Mutating a nanobody against a DUF3800 domain-containing protein

A surface that mixes exposed hydrophobic groups with charges of both signs sets a binder two tasks: it must cover the oily side chains, and it must find suitable partners for the polar groups it shields from water. The largely helical site considered here, on a DUF3800 domain-containing protein from Candidatus Zambryskibacteria, posed this problem to a 119-residue nanobody. All structures and binding effects came from evaluating computer-modelled interfaces, and none was measured.

Target sequence: MICIDESGDSGDKGGRYFVIAAVESSNPKRLKNLVKHFCAQKKIKEIKGSLLEVPERQALLNSLNYADDYQVSYLILDKKHFQRKDILGQNVLFNYLASFVCEDIFRRATSEITLCFDNRTVRTTSKYSLPDYLKAKSIEWNVVHNINVHFPESHDHTGIQITDLIANTIYRSYKYNQPHFYKQISILKSIKFPYQQFGK

Starting nanobody: QVQLAETGGGLVQPGGARTLSCAASESSLEYDEMGWYRQAPGKPRELVAEINIFGLTRYGDSLKGRFTISRDNAANTVNLQMNNLAPEDTALYYCNALAAEGDSYRHYWGQGTQVTVSS

Predicted complex (target, then binder):
Amino acid sequence: MICIDESGDSGDKGGRYFVIAAVESSNPKRLKNLVKHFCAQKKIKEIKGSLLEVPERQALLNSLNYADDYQVSYLILDKKHFQRKDILGQNVLFNYLASFVCEDIFRRATSEITLCFDNRTVRTTSKYSLPDYLKAKSIEWNVVHNINVHFPESHDHTGIQITDLIANTIYRSYKYNQPHFYKQISILKSIKFPYQQFGK
Amino acid sequence: QVQLAETGGGLVQPGGARTLSCAASESSLEYDEMGWYRQAPGKPRELVAEINIFGLTRYGDSLKGRFTISRDNAANTVNLQMNNLAPEDTALYYCNALAAEGDSYRHYWGQGTQVTVSS
């Protein structure tokens, strides 16, 4: 399982930071059961990271970390150093930043690659161009495996809900200086962008 | 059709510097994602540097800090500044444009320019 979601806003709205996170899991059934159990206990339809209280976030991270069957790669953009912010360019920006997160995942793949992006976070123009863009990049990286890209609804996809939790947790660590939960995430790779200018 | 031409290759001494230039004759490069790639004999082609339409850059992992990509929209060129060259940098260097066409992307490649770092 490979699920990708964002936190923050890539355009002029919102705060300084924008996060794209990917969650890889070798045991998606365990993650599905974890989400279903939590949602049933709380009598909610889906997990939304931005709406979780501190005890709920801790309980989900404890349950997630019960096994070593997931890892996270993310990119964080410091928008303070991002000079061109027009609405027409937002899908191009998203595709480009997503490719940073996907490159290491694609290079490590041993079989067919299936990516799931949250349907609600990807702009309509990105949904048309993102699969073709990632396929073009995979050719540049000499990746021999087939690339499949899907845009499921989050309420129907427990992997996207876990990825939303993870993306939000990373975002909060940078935006609010709240590293307690971030330190509990199994981070494989972090990309701070733009390189020399990030955080300055 | 994007037609790309690379210049600036040649023989360089170790520790030397060189600037490669990529120009287009029939189209503006301003709205394309541009990159430099290289291929040494018997090795796969690898990313050296890329620059998107926003000026955001990305470099190959082994090349950070020595190479700089830049875009000159007035000259309609994309340049690669290479510093502190070593024999392992010997390769055929290619320019690439990744152009959006409706809902698709298409690659356009130059013929390449040879950079040879003498031992």

Target F82, V92, L93, Y96, F100 and F193 offered hydrophobic surface, while target E103, D132, K137 and E140 supplied charge. Each design was made from the best one so far, called the baseline, and compared with it. Numbering runs sequentially along each chain and follows no antibody scheme.

Design 1. N52M+F54Y+D103Y changed CDR2 residues N52, which lay against target Y96, and F54, which met target F82, V92 and L93. D103 in CDR3 only grazed target Y128 and D132. The combination was predicted to strengthen binding and became the baseline. M52 stayed on target Y96, Y54 met target R84, I87 and V92, and Y103 reached target S126. Methionine may suit the hydrophobic surroundings better than an amide, although no mutation was tested alone.

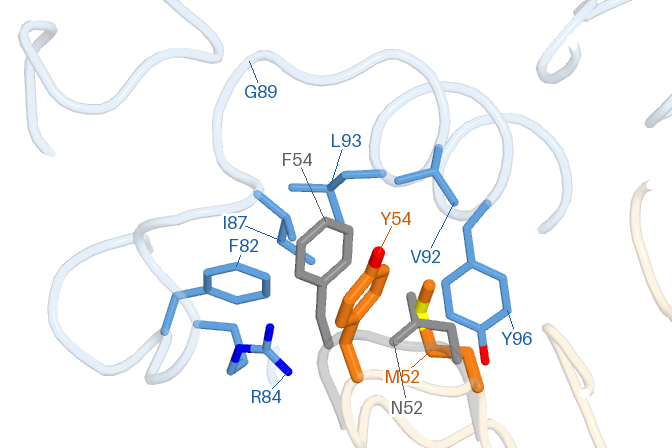
F54Y and N52M are shown with old side chains in gray, new ones in orange and target residues, including I87, V92 and Y96, in blue. In every panel, a dashed line is a polar contact in that particular model; the text follows the consensus of the predictions, so the two can differ.

Design 2. E30D+H107N shortened a CDR1 acid that had no stable contact and replaced a CDR3 histidine hydrogen-bonded to target E140 and the backbone of target A136. The pair was expected to help greatly and was carried forward. D30 found no steady partner, while N107 kept the backbone bond and rested against target E140, now also touched by binder N96. The smaller amide may fit more easily, but these modest changes do not explain so large a gain.

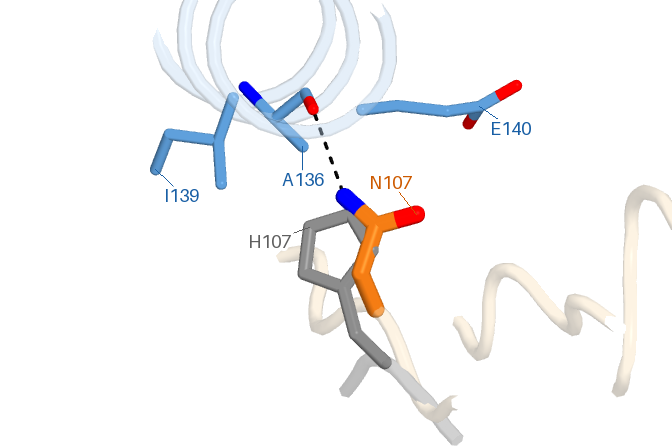
H107N is shown beside target A136, I139 and E140.

Design 3. E33V+E50D altered glutamates in CDR1 and CDR2, both salt-bridged to target K137 and close to the like charge of target E140. E33 also touched target Y96 and Y133. Predicted binding strengthened, making this the baseline. Both new residues lay against target Y96, with D50 hydrogen-bonding to it, and binder N107 gained a hydrogen bond to target E140. Relief of repulsion between acids plausibly outweighed the lost salt bridges.

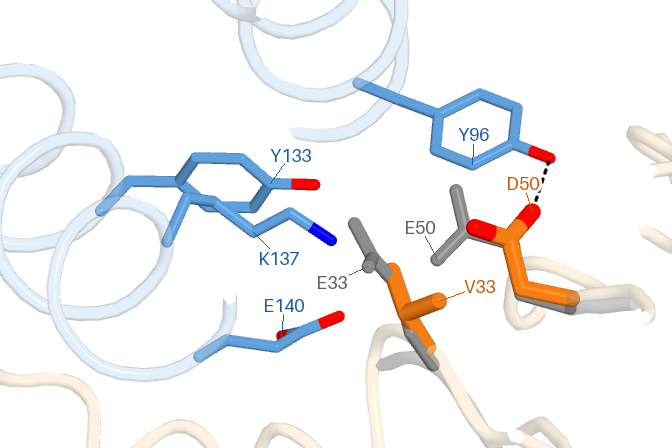
E33V and E50D appear with target Y96, Y133, K137 and E140.

Design 4. N96Q+Y103F changed CDR3 residues that touched target E140 and Y128, respectively. Predicted binding was essentially unchanged, and the baseline stayed. Q96 hydrogen-bonded to target E140 while binder N107 lost its bond to that acid, and F103 merely brushed target D132. Exchanging one hydrogen bond for another may have brought no net benefit.

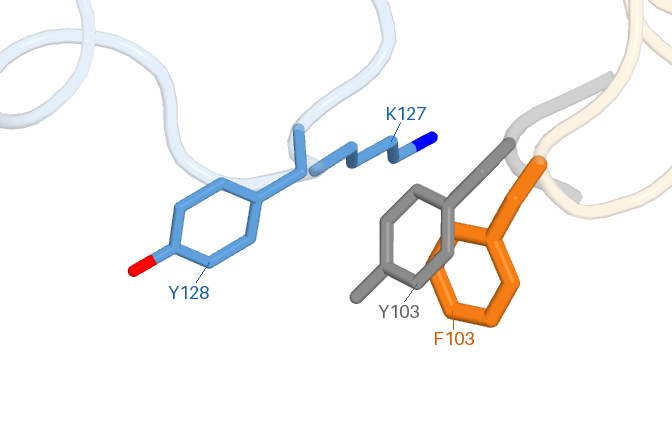
Y103F is drawn near target K127 and Y128.

Design 5. M52W+Y54E+Y105V replaced the methionine on target V92, L93 and Y96, the CDR2 tyrosine on target I87, Q90 and V92, and the CDR3 tyrosine on target D132 and Y133. The set was expected to hurt severely. No reliable binding arrangement emerged, so crowding by tryptophan and loss of aromatic packing remain conjectures.

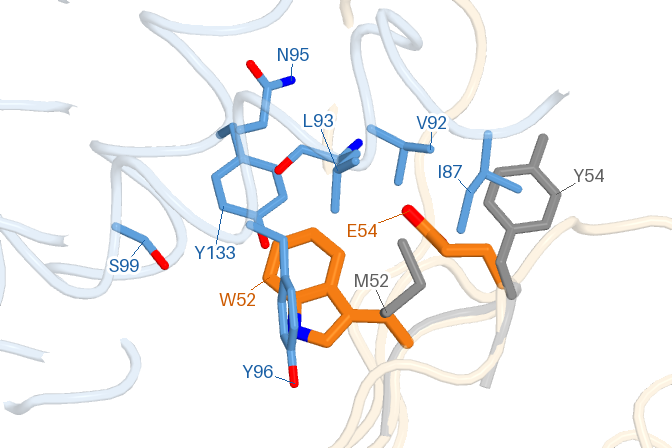
M52W and Y54E are overlaid on the baseline pose near target I87, V92, L93 and Y96.

Design 6. D32Y+R58Y+N96Y put a tyrosine in each CDR. D32 had touched target V92 and N96 target E140, while R58 had lain against target F100 and formed a salt bridge with target E103. Binding was predicted to weaken sharply, and the nanobody could not be placed with confidence. Losing the salt bridge or adding bulky rings could have been responsible.

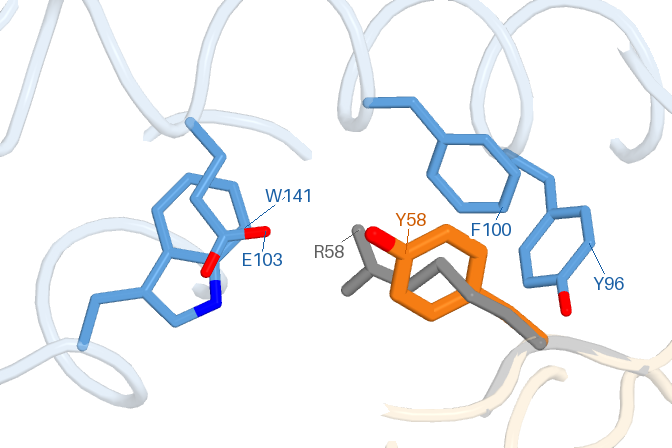
R58Y is overlaid on the baseline pose beside target F100, E103 and W141.

Design 7. M52D+R58K put an acid where methionine met target V92, L93 and Y96, and exchanged the cation paired with target E103. A large loss of binding was predicted, with no dependable geometry. A carboxylate is costly to bury against hydrophobic groups, and lysine lacks arginine's flat guanidinium group, so either could have contributed.

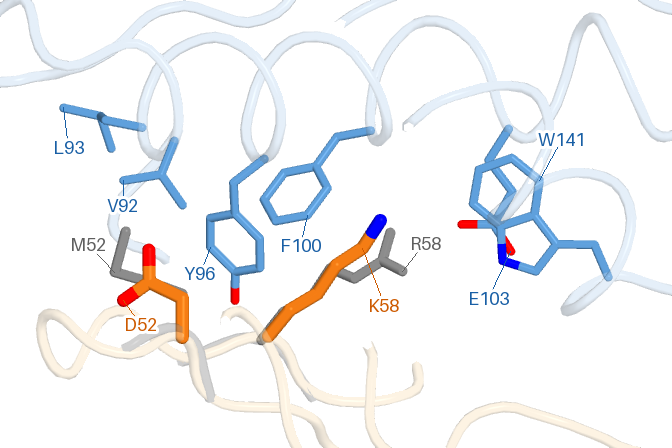
M52D and R58K are superimposed on the baseline pose with target V92, Y96, F100 and E103.

Design 8. M52D+Y103R paired the same aspartate with replacement of the tyrosine touching target Y128. This too was expected to hurt greatly, and its contacts were uncertain. The repeated result casts suspicion on a charge at binder position 52 without isolating it.

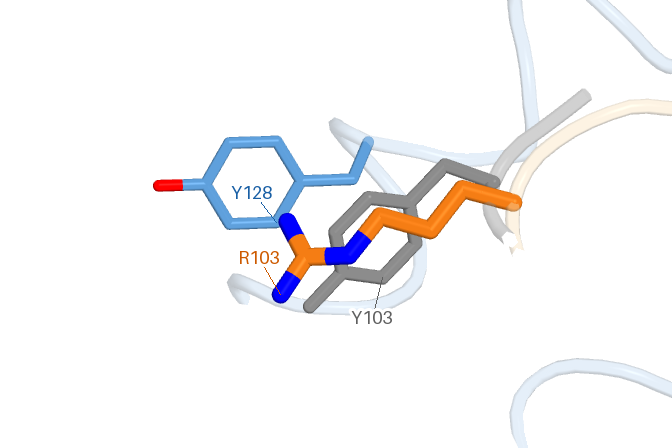
Y103R is shown with target Y128.

Design 9. D32M+T57M+R58W changed the aspartate on target V92, a CDR2 threonine that skimmed target Y96 and F193, and the arginine on target F100 and E103. Modelled binding weakened markedly, leaving no trustworthy pose. Tryptophan cannot reproduce an ion pair, which may account for part of the loss.

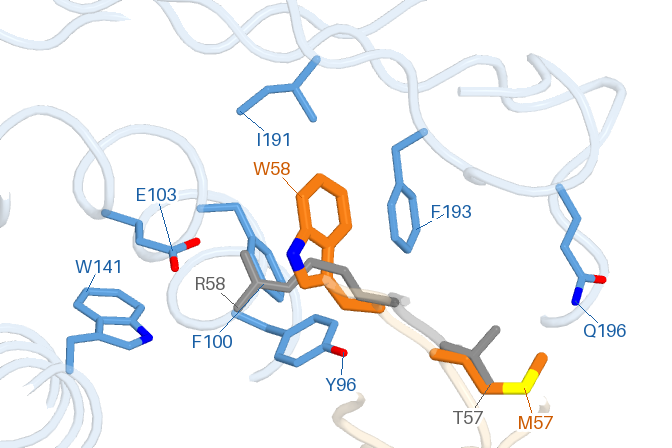
R58W and T57M appear among target Y96, F100, E103 and F193.

Design 10. L56W+Y105M enlarged a CDR2 leucine that lay against target F82 and F193 and made a backbone hydrogen bond to target Y96. It also removed the ring resting on target D132 and Y133. The pair was predicted to weaken binding substantially. The complex was too uncertain to interpret, though excess bulk at one position and lost ring packing at the other are both plausible.

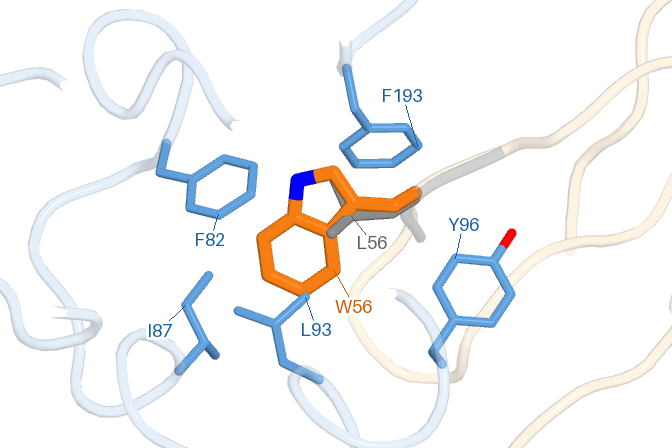
L56W is drawn with target F82, L93, Y96 and F193.

Design 11. L56G+N107S removed the side chain on target F82 and F193 and shortened the one bonded to target A136 and E140. These mutations were expected to hurt considerably. G56 scarcely reached its neighbors, S107 held target E140 but lost the backbone bond to target A136, and binder Y37 and N96 lost contact with target E140. Both regions of the interface appear to have loosened.

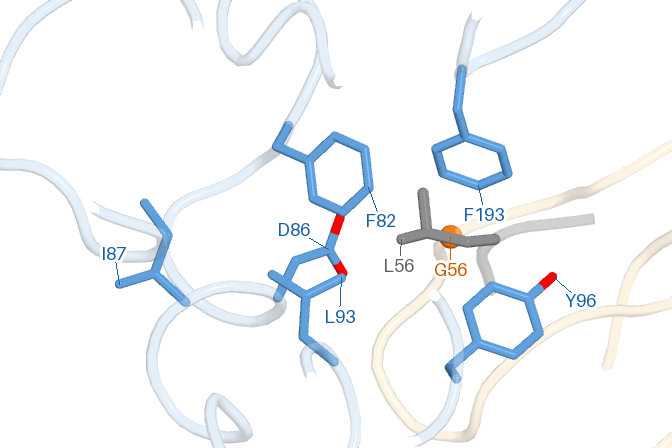
L56G is shown near target F82, Y96 and F193.

Design 12. V33L+R58V enlarged the valine on target Y96 and replaced the arginine spanning target F100 and E103. Much weaker binding was predicted, without a settled orientation. Valine has neither arginine's reach nor its charge, although crowding by leucine may also have mattered.

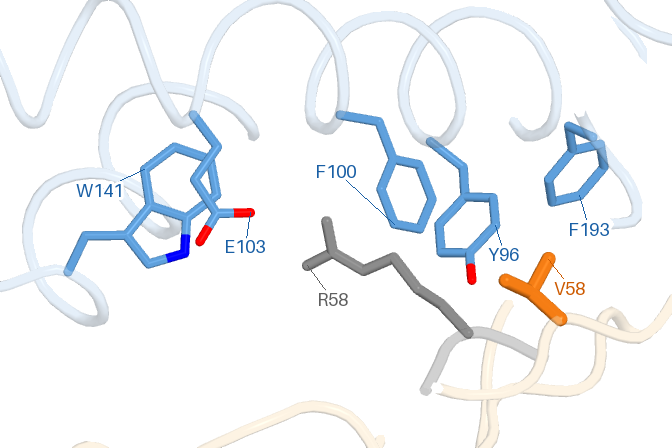
R58V appears beside target Y96, F100 and E103.

Design 13. D50N+L56S+Y103V changed the aspartate bonded to target Y96, the leucine on target F82 and F193, and the tyrosine on target Y128. Together they were expected to hurt severely, and no contacts could be reliably assigned. A small polar serine would probably cover the two phenylalanines poorly.

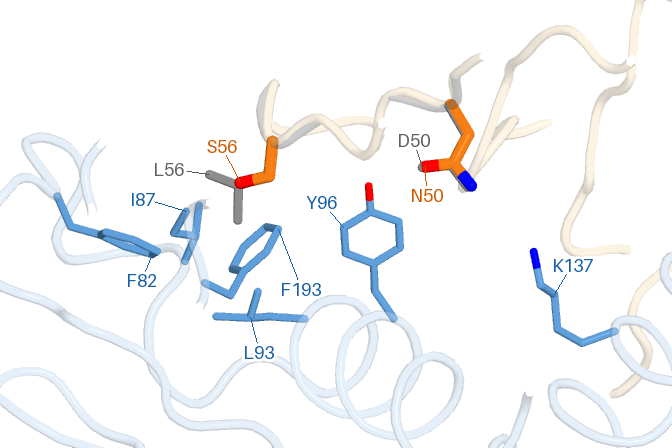
L56S and D50N are laid onto the baseline pose near target F82, Y96, K137 and F193.

Design 14. I51V+L56M trimmed a CDR2 isoleucine in marginal contact with target Y96 and exchanged the leucine on target F82 and F193. The pair was expected to be roughly neutral and was not kept. V51 remained marginal, while M56 preserved the leucine's contacts and added target L93. A flexible hydrophobic chain of similar size apparently served equally well.

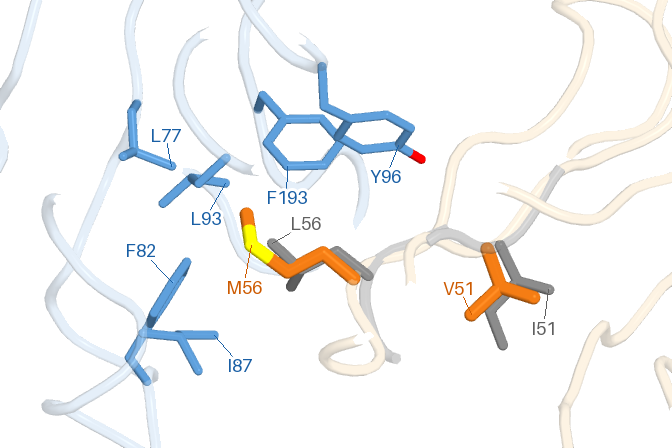
L56M and I51V are shown among target F82, L93, Y96 and F193.

Design 15. D50E+I51F restored glutamate where aspartate bonded to target Y96 and enlarged the adjacent isoleucine, which hardly touched that ring. Predicted binding weakened greatly, and the pose became uncertain. Earlier baselines had accommodated E50, so renewed repulsion from target E140 may be only part of the cause; phenylalanine could have disturbed the nanobody's own packing.

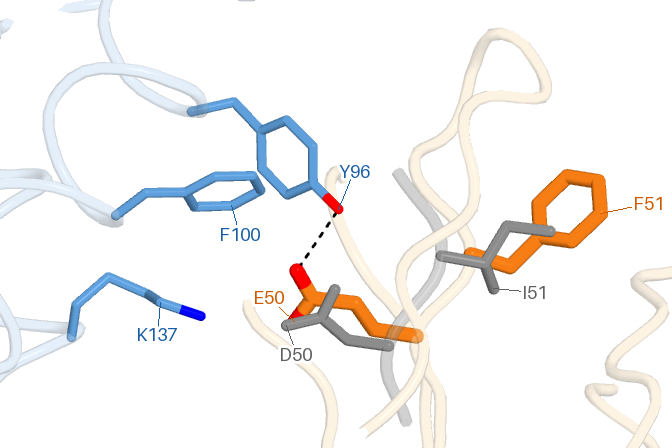
D50E and I51F are drawn with target Y96, F100 and K137.

Design 16. I53D+L56Y+S104Y replaced a CDR2 isoleucine on target V92, the leucine on target F82 and F193, and a CDR3 serine grazing target D132. The trio was expected to hurt greatly and gave no reliable complex. Charge beside a hydrophobic residue and an oversized ring at binder position 56 are possible causes.

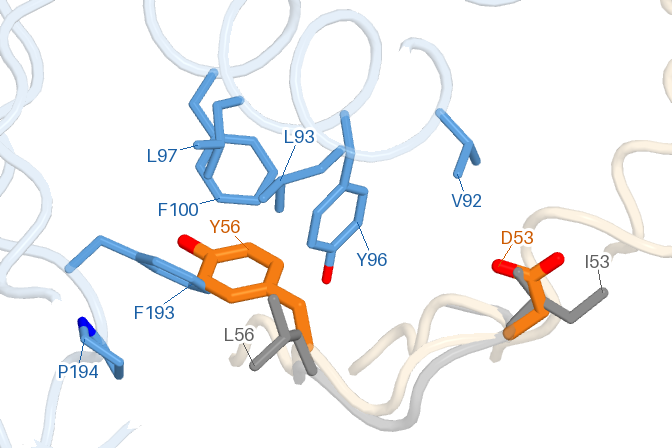
L56Y and I53D are overlaid on the baseline pose with target V92, L93, Y96 and F193.

Design 17. Y54S+Y105F removed the ring lying on target I87, Q90 and V92, and the hydroxyl from the tyrosine on target D132 and Y133. Binding was predicted to weaken sharply, with the nanobody's placement unresolved. Serine was the larger chemical change and may have cost packing, but a role for the missing hydroxyl cannot be excluded.

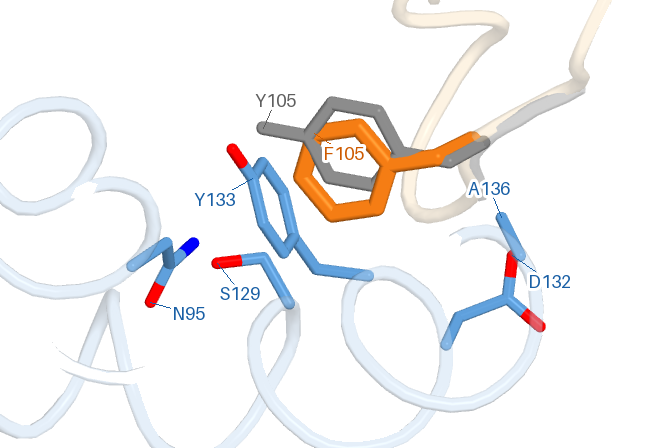
Y105F is superimposed on the baseline pose beside target S129, D132 and Y133.

Design 18. L56T+Y103Q+Y105V changed the leucine on target F82 and F193 and the tyrosines on target Y128, D132 and Y133. The result was far weaker predicted binding. The nanobody shifted: T56 still met both phenylalanines and hydrogen-bonded to target D86, Q103 made only glancing contacts, V105 moved to target V92, and framework Y37 lost target E140. The replaced side chains may jointly have maintained the earlier orientation.

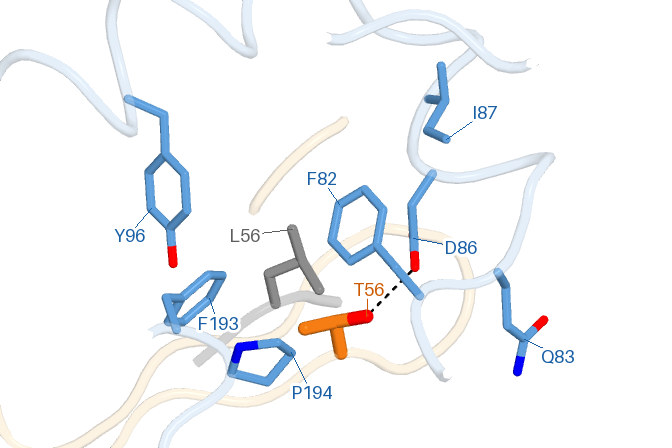
L56T appears with target F82, D86, F193 and P194.

Design 3 was the best overall. It carried E30D+E33V+E50D+N52M+F54Y+D103Y+H107N, had a confidently modelled interface, and was predicted to bind far more strongly than the starting nanobody.

Final nanobody: QVQLAETGGGLVQPGGARTLSCAASESSLDYDVMGWYRQAPGKPRELVADIMIYGLTRYGDSLKGRFTISRDNAANTVNLQMNNLAPEDTALYYCNALAAEGYSYRNYWGQGTQVTVSS

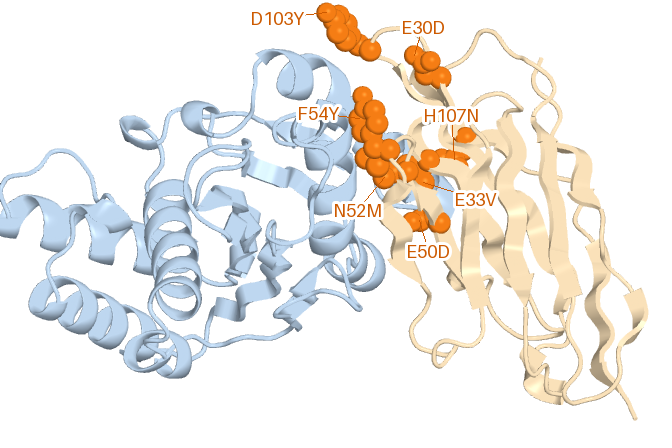
The final complex is shown with the target in pale blue, the nanobody in pale orange and the mutated side chains as orange spheres.

Because mutations always came in groups, the preferences at single positions are inferences. The predictions favor a CDR2 that covers the target's hydrophobic patch with binder M52, I53 and Y54, plus leucine or methionine at position 56. They also favor binder R58, whose length and charge suit target F100 and E103; every design replacing it, even with lysine, fared far worse. Binder V33 and D50 suit target Y96 without crowding target E140 with negative charge, leaving that acid to the neutral hydrogen-bond donors Y37 and N107 of the binder. Tyrosine is favored at binder position 105 against target D132 and Y133, while position 103 appears to accept tyrosine or phenylalanine. The predictions argue against acids at binder positions 52 to 54, small or aromatic residues at 56, and long acidic side chains near target E140.